Client: The target is a YugN-like family protein, with this sequence: MIFENTGLVGLQSDLLYLDESAEKAGFIRWQWEYYRATYDCKIEDSAGGGDYFLRVNTRAVEGKLEKPDAVLAIEAVYLGKATFPHGLEYESSVPQTVLNTAGERILELKRLLEA

The starting minibinder is: SKEIKEKYKNQIEDNQTIFNIYMREGSFTLELAIDLLKQLKEVFEIFGIDTSLVDEALKDVGKLKKEEYFEMFSILFIYFRNQ

A model of the two together, with the target as the first chain:
Amino acid sequence: MIFENTGLVGLQSDLLYLDESAEKAGFIRWQWEYYRATYDCKIEDSAGGGDYFLRVNTRAVEGKLEKPDAVLAIEAVYLGKATFPHGLEYESSVPQTVLNTAGERILELKRLLEA
Amino acid sequence: SKEIKEKYKNQIEDNQTIFNIYMREGSFTLELAIDLLKQLKEVFEIFGIDTSLVDEALKDVGKLKKEEYFEMFSILFIYFRNQ
């Protein structure tokens, strides 16, 4: 599922501050390239429905991700169900408990980035 | 086709993320390792990539310690990306 109207899309931060803020909000950075990173938070469905990944996609708008003063912009926020080993899928309905946790992580990240 | 290859490339990238987080948590099992190796073999075949590295990994996976899973899969992911 794509999270729309989170207030995250378009926010910018230097890499060092974004990493610190994302970690406080429960995210782990995964880097594909010099100019793109994802921040992922695993959310387990306590009712046994499997694992979900809250994913925040970012892109460098200034500099490169190897430098702490690179500036990243948030491009999208996704919540995908793990279908390992077939990646993430975004089409299934999401349990309310998972949605609540995702919302809390998003609000905390937004609060930190707007501070 | 290009569309099919892009789909499998995206699956591999998603699986790297899932793998890394499961390894960090200690929740990556032998069954998941075998499933991932089988999926990687299918992807290599679709991309026309020599499968011998994956075939050797499948023979050896049952003998590996969990710490060795990270090294093995990192080699396979890097090998795939460099093709």

Consultant: All structures and binding effects here are computed estimates that only experiments could confirm.

Client: Is complex formation favoured or disfavoured by p.Asn15Phe in the binder?

Consultant: Strongly disfavoured, in the prediction. Binder Asn15 lies against target Phe84 and Pro85 and hydrogen-bonds to the backbone of target Pro85 and Gly87. A phenyl ring cannot make those bonds, which may be why no reliable pose emerges.

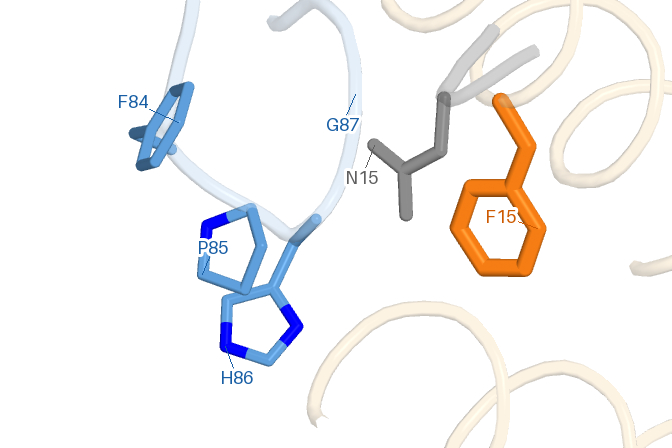
The swap p.Asn15Phe beside target Phe84, Pro85, His86 and Gly87, with the old side chain gray, the new one orange and target residues blue. Dashes in these pictures mark polar contacts in a single prediction; only those that persist from model to model count as bonds in the text.

Client: Does the binder bind better with p.Asp14Asn + p.Ile18Lys?

Consultant: No, predicted binding is worse, and the pose is uncertain. Binder Asp14 loses the charge that pairs with target Arg55, while lysine brings a charge where Ile18 meets target Phe53, Ala82, Phe84 and Leu88. Either could be costly.

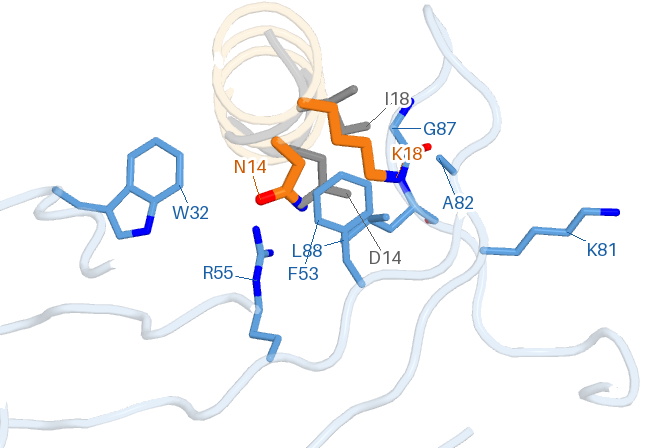
The swaps p.Asp14Asn + p.Ile18Lys, overlaid on the earlier pose, near target Phe53, Arg55 and Leu88.

Client: Can p.Asn15Val + p.Ile18Met + p.Phe28His out-bind the starting design?

Consultant: No, it is predicted to fall short, with no dependable placement. Valine lacks binder Asn15's hydrogen-bonding amide, and the other swaps alter side chains touching target Phe84. Their effects cannot be separated.

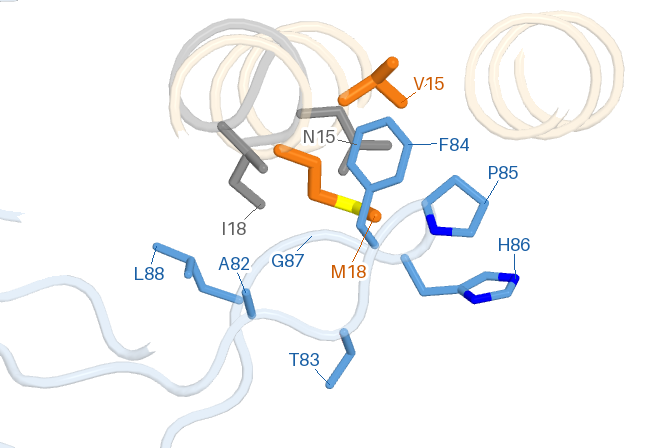
The swaps p.Asn15Val and p.Ile18Met, overlaid on the earlier pose, near target Phe84, Pro85 and Gly87.

Client: Would p.Phe28Ile make a stronger or weaker candidate?

Consultant: Neither; it seems equivalent in the model, and is not kept. This binder loop position stops touching target Phe84, but binder Tyr22 now does, perhaps compensating.

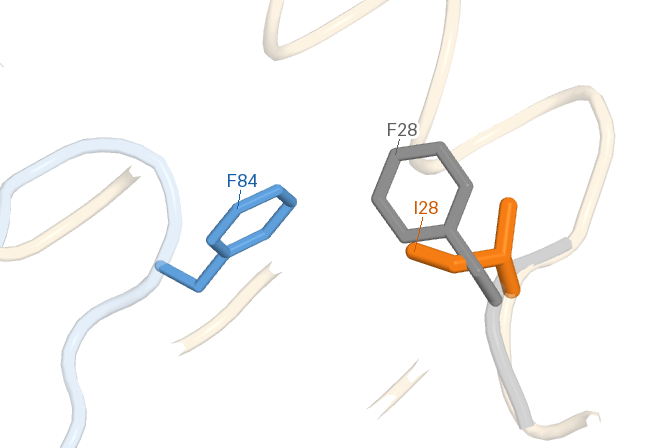
The swap p.Phe28Ile near target Phe84.

Client: Does p.Ile18Leu + p.Tyr22His + p.Arg24Val strengthen or weaken the complex?

Consultant: It greatly weakens the predicted complex, leaving the pose unresolved. The swaps reshape binder Ile18's hydrophobic fit, remove the Tyr22 hydroxyl that bonds to target Asp51, and shorten a side chain touching target Ile28. None can be singled out.

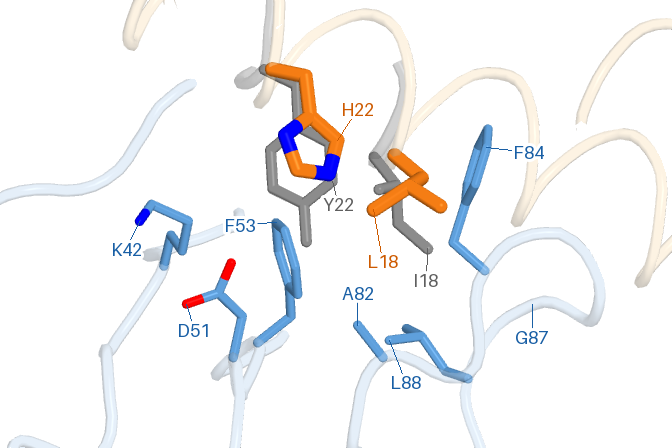
The swaps p.Ile18Leu and p.Tyr22His, overlaid on the earlier pose, near target Asp51, Phe53 and Phe84.

Client: Does p.Leu32Lys hurt binding?

Consultant: No, it is predicted to help, and this becomes the best design so far. In the binder's second helix, lysine rests on target Phe84 just as leucine does. A positive charge can suit an aromatic face, but the contacts alone don't explain the gain.

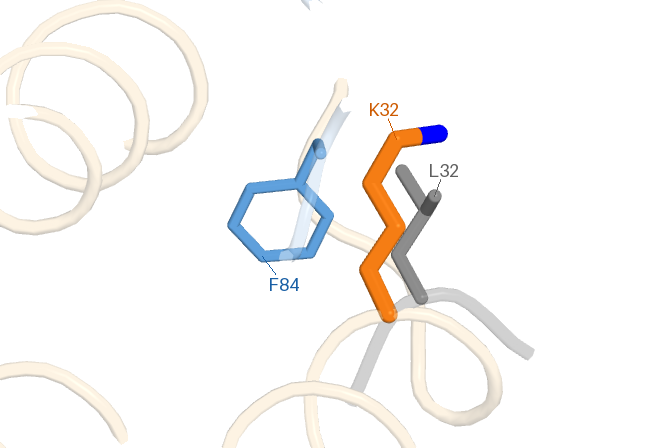
The swap p.Leu32Lys beside target Phe84.

Client: With Lys32 in place, is complex formation favoured by p.Asn15Ser?

Consultant: Disfavoured, by the calculation. Serine keeps the backbone bonds to target Pro85 and Gly87 but loses the packing against target Phe84 and Pro85. Although binder Tyr22 reaches that phenylalanine, asparagine's size apparently matters alongside its polarity.

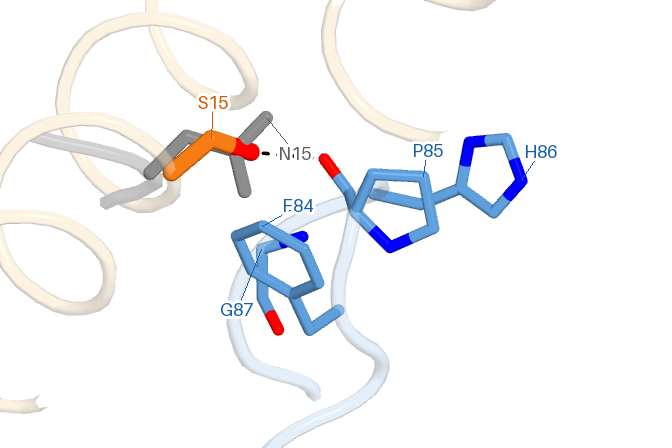
The swap p.Asn15Ser beside target Phe84, Pro85 and Gly87.

Client: Is binding better with p.Asn15Ser + p.Gln39Tyr?

Consultant: No, it is modelled as worse. Binder Tyr39 extends glutamine's contact with target Pro85 to His86, but Ser15 again lacks packing. Binder Gln11 also leaves target His86, and binder Asp14 loses its bond to the target Leu88 backbone.

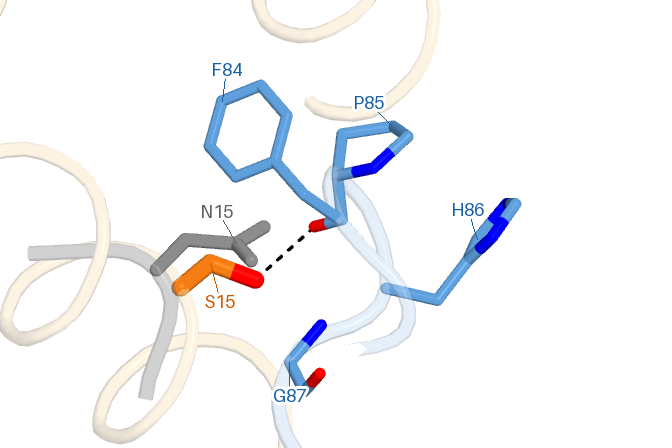
The swap p.Asn15Ser in this pair, near target Pro85, His86 and Gly87.

Client: Can p.Asp14Asn alone out-bind the best design so far?

Consultant: No, it is predicted to fall far short, without a trustworthy pose. Asparagine is nearly aspartate's shape but neutral, suggesting that the salt bridge to target Arg55 anchors the binder's first helix.

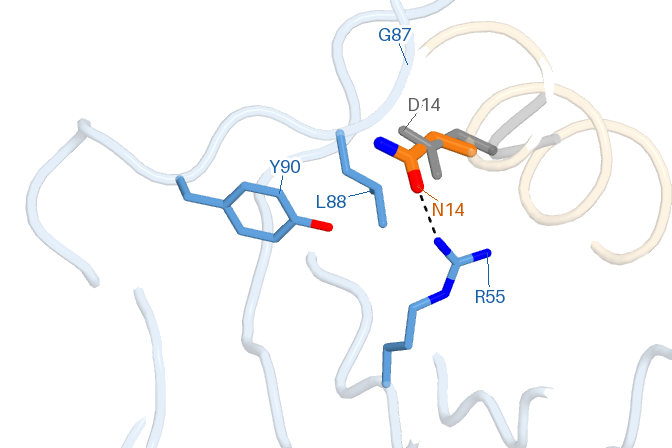
The swap p.Asp14Asn near target Arg55, Gly87 and Leu88.

Client: Would p.Asn15Ser + p.Leu58Ile be stronger or weaker?

Consultant: Much weaker, the prediction suggests, with the docking in doubt. Binder Leu58, in the third helix, has no consistent target contact. Since Ser15 alone costs less, isoleucine may disturb the binder's own fold.

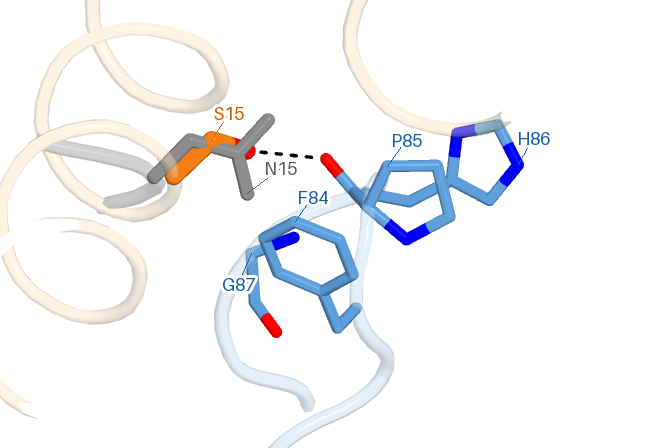
The swap p.Asn15Ser near target Phe84, Pro85, His86 and Gly87.

Client: Does p.Glu13Tyr + p.Thr17Ile + p.Asp60Lys strengthen or weaken the complex?

Consultant: It strengthens the modelled complex, and all three swaps carry forward. Where binder Glu13 touches only target Trp32, tyrosine also covers target Trp30 and Thr38, hydrogen-bonding to the latter. Binder Ile17 gives up threonine's bond to target Arg55, stays against Asp40 and gains Trp30. Binder position 60 stays off the interface. Covering the tryptophans plausibly helps, though no swap is isolated.

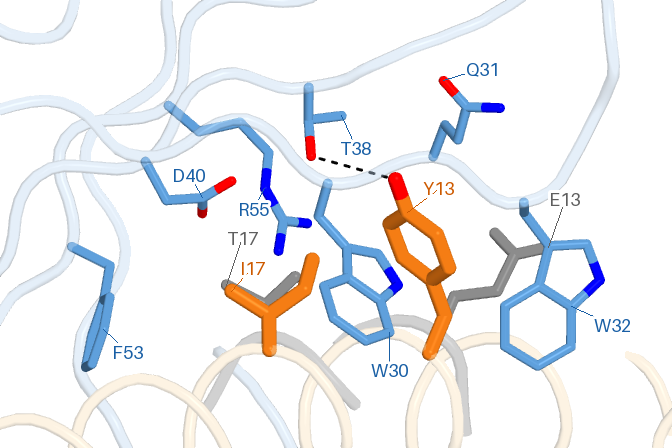
The swaps p.Glu13Tyr and p.Thr17Ile near target Trp30, Trp32, Thr38 and Asp40.

Client: Does p.Asp14Glu + p.Asn20Met + p.Arg24Tyr hurt binding?

Consultant: Yes, it hurts predicted binding. Binder Glu14 keeps the salt bridge to target Arg55 and adds a bond to target Tyr90, and Met20 still touches target Trp30. But binder Tyr24 finds no stable contact, Tyr13 loses target Thr38, and Tyr22 loses target Phe84. Those losses may outweigh the new bond.

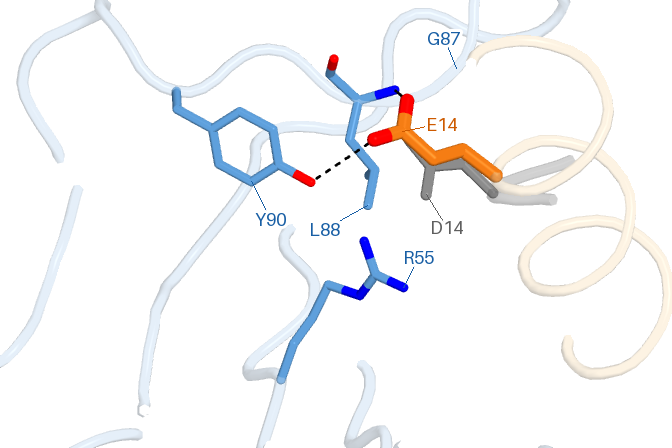
The swap p.Asp14Glu near target Arg55, Leu88 and Tyr90.

Client: Is complex formation favoured or disfavoured by p.Ile12Val + p.Asn15Gln + p.Asp35Tyr?

Consultant: Heavily disfavoured in the model, which settles on no pose. Binder Ile12 only grazes target Trp32, and Asp35 touches target Pro85. Glutamine may carry its amide too far for Asn15's backbone bonds, but the bulky tyrosine could also interfere.

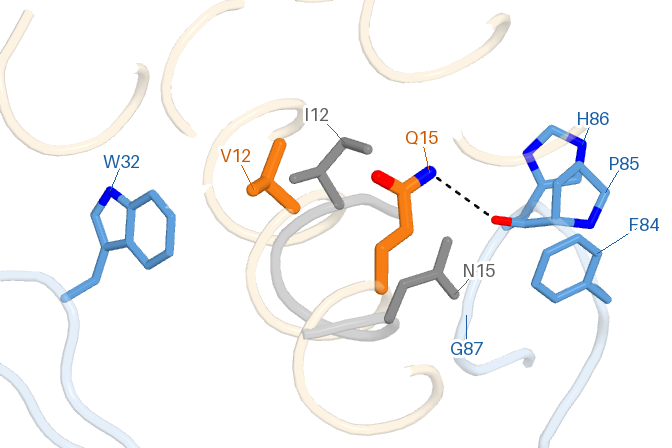
The swaps p.Ile12Val and p.Asn15Gln near target Trp32, Pro85 and Gly87.

Client: Does the binder bind better with p.Asp14Ser + p.Glu25Tyr?

Consultant: No, far worse by prediction, and its placement is unreliable. The swaps remove the acids that pair with target Arg55 and Lys42, probably loosening the first helix at both points.

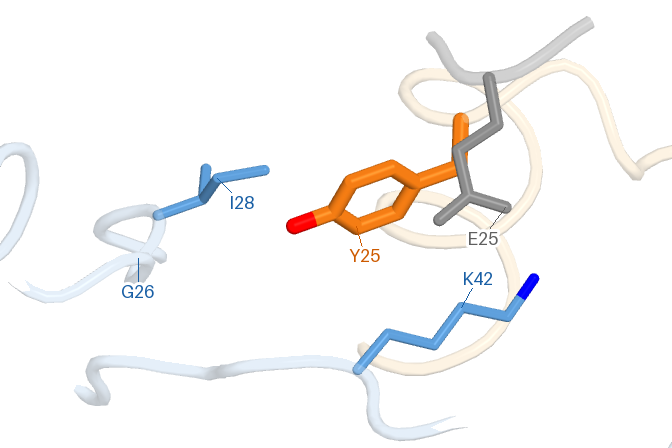
The swap p.Glu25Tyr near target Ile28 and Lys42.

Client: Can p.Gln16Glu + p.Gln39Tyr out-bind the best design so far?

Consultant: Yes, it is predicted to, and both swaps are kept. Binder Glu16 stays against target Trp30 and adds a hydrogen bond to target Trp32, whose ring NH suits a carboxylate. Tyr39 again spans target Pro85 and His86, now with Asn15 intact, and binder Ile21 gains target Ile28. Either swap could contribute.

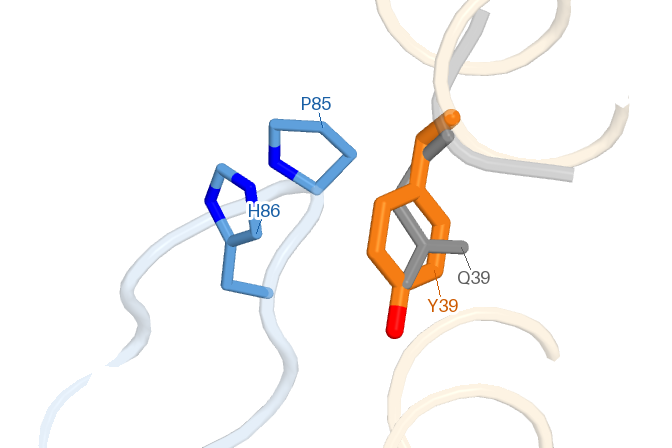
The swap p.Gln39Tyr beside target Pro85 and His86.

Client: Would p.Lys9Gln + p.Glu25Asp be a stronger or weaker candidate?

Consultant: Weaker, the model suggests. Binder position 9 merely brushes target Trp32 either way. Asp25 keeps the salt bridge to target Lys42 but no longer packs against it. Binder Ser27 gains a bond to that lysine, while Tyr13, Ile18 and Ile21 each lose some contact. Glutamate's extra reach may matter.

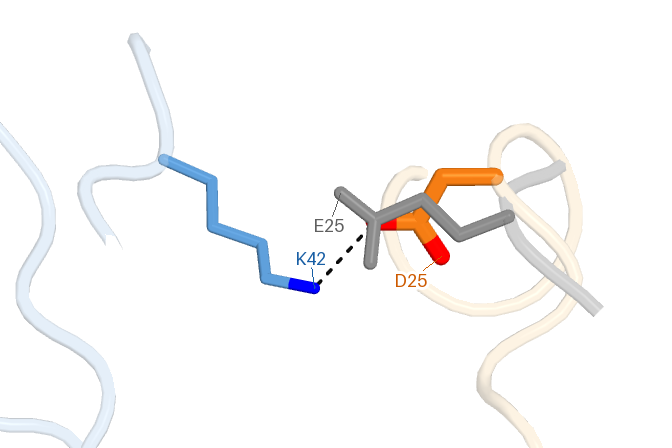
The swap p.Glu25Asp beside target Lys42.

Client: Does p.Glu16Val + p.Glu25Tyr + p.Leu36Phe strengthen or weaken the complex?

Consultant: It weakens the computed complex greatly. Binder Val16 touches target Trp32 without a hydrogen bond, and both it and Tyr13 lose target Trp30. Tyr25 touches target Lys42 without a salt bridge, while Phe36 stays on target Phe84. New aromatic contacts elsewhere apparently cannot replace the lost interactions.

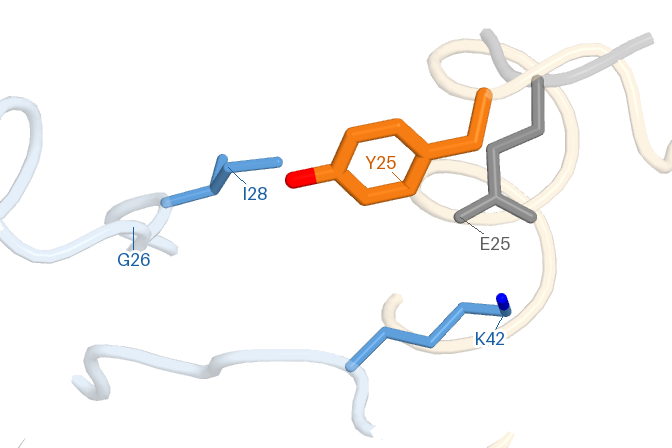
The swap p.Glu25Tyr near target Gly26, Ile28 and Lys42.

Client: Which design is best overall?

Consultant: The one carrying p.Glu13Tyr + p.Gln16Glu + p.Thr17Ile + p.Leu32Lys + p.Gln39Tyr + p.Asp60Lys. It is predicted to bind far better than the start, with a confidently modelled interface.

Its sequence is: SKEIKEKYKNQIYDNEIIFNIYMREGSFTLEKAIDLLKYLKEVFEIFGIDTSLVDEALKKVGKLKKEEYFEMFSILFIYFRNQ

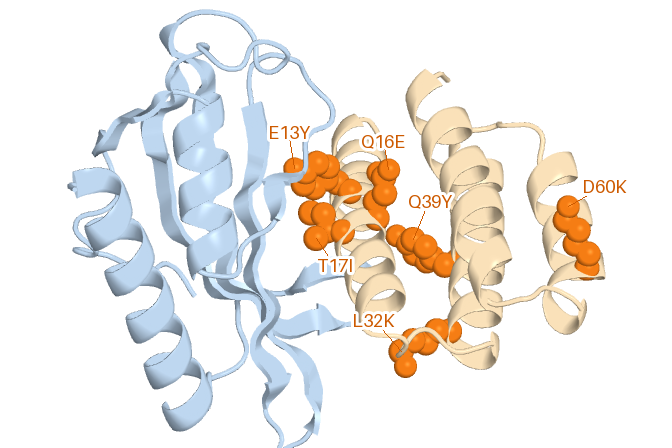
The final complex, with the target pale blue, the binder pale orange and the changed side chains as orange spheres.

Client: What does this target want from a binder?

Consultant: The predictions favour a first helix anchored by binder Asp14 at target Arg55 and binder Asn15 on the backbone of target Pro85 and Gly87. These have the clearest support, from single swaps. Combined swaps also point to Glu25 for target Lys42, hydrophobic Ile18 for target Phe53 and Phe84, and Tyr22's hydroxyl for target Asp51.

Around target Trp30 and Trp32, the predictions favour aromatic Tyr13, hydrophobic Ile17 and hydrogen-bonding Glu16. From the second helix, they favour Lys32 on target Phe84 and, less certainly, Tyr39 on target Pro85 and His86. Binder position 28 tolerates isoleucine. They argue against neutralising the acids at binder positions 14 and 25, shortening Glu25, or replacing Asn15 with something smaller, larger or nonpolar.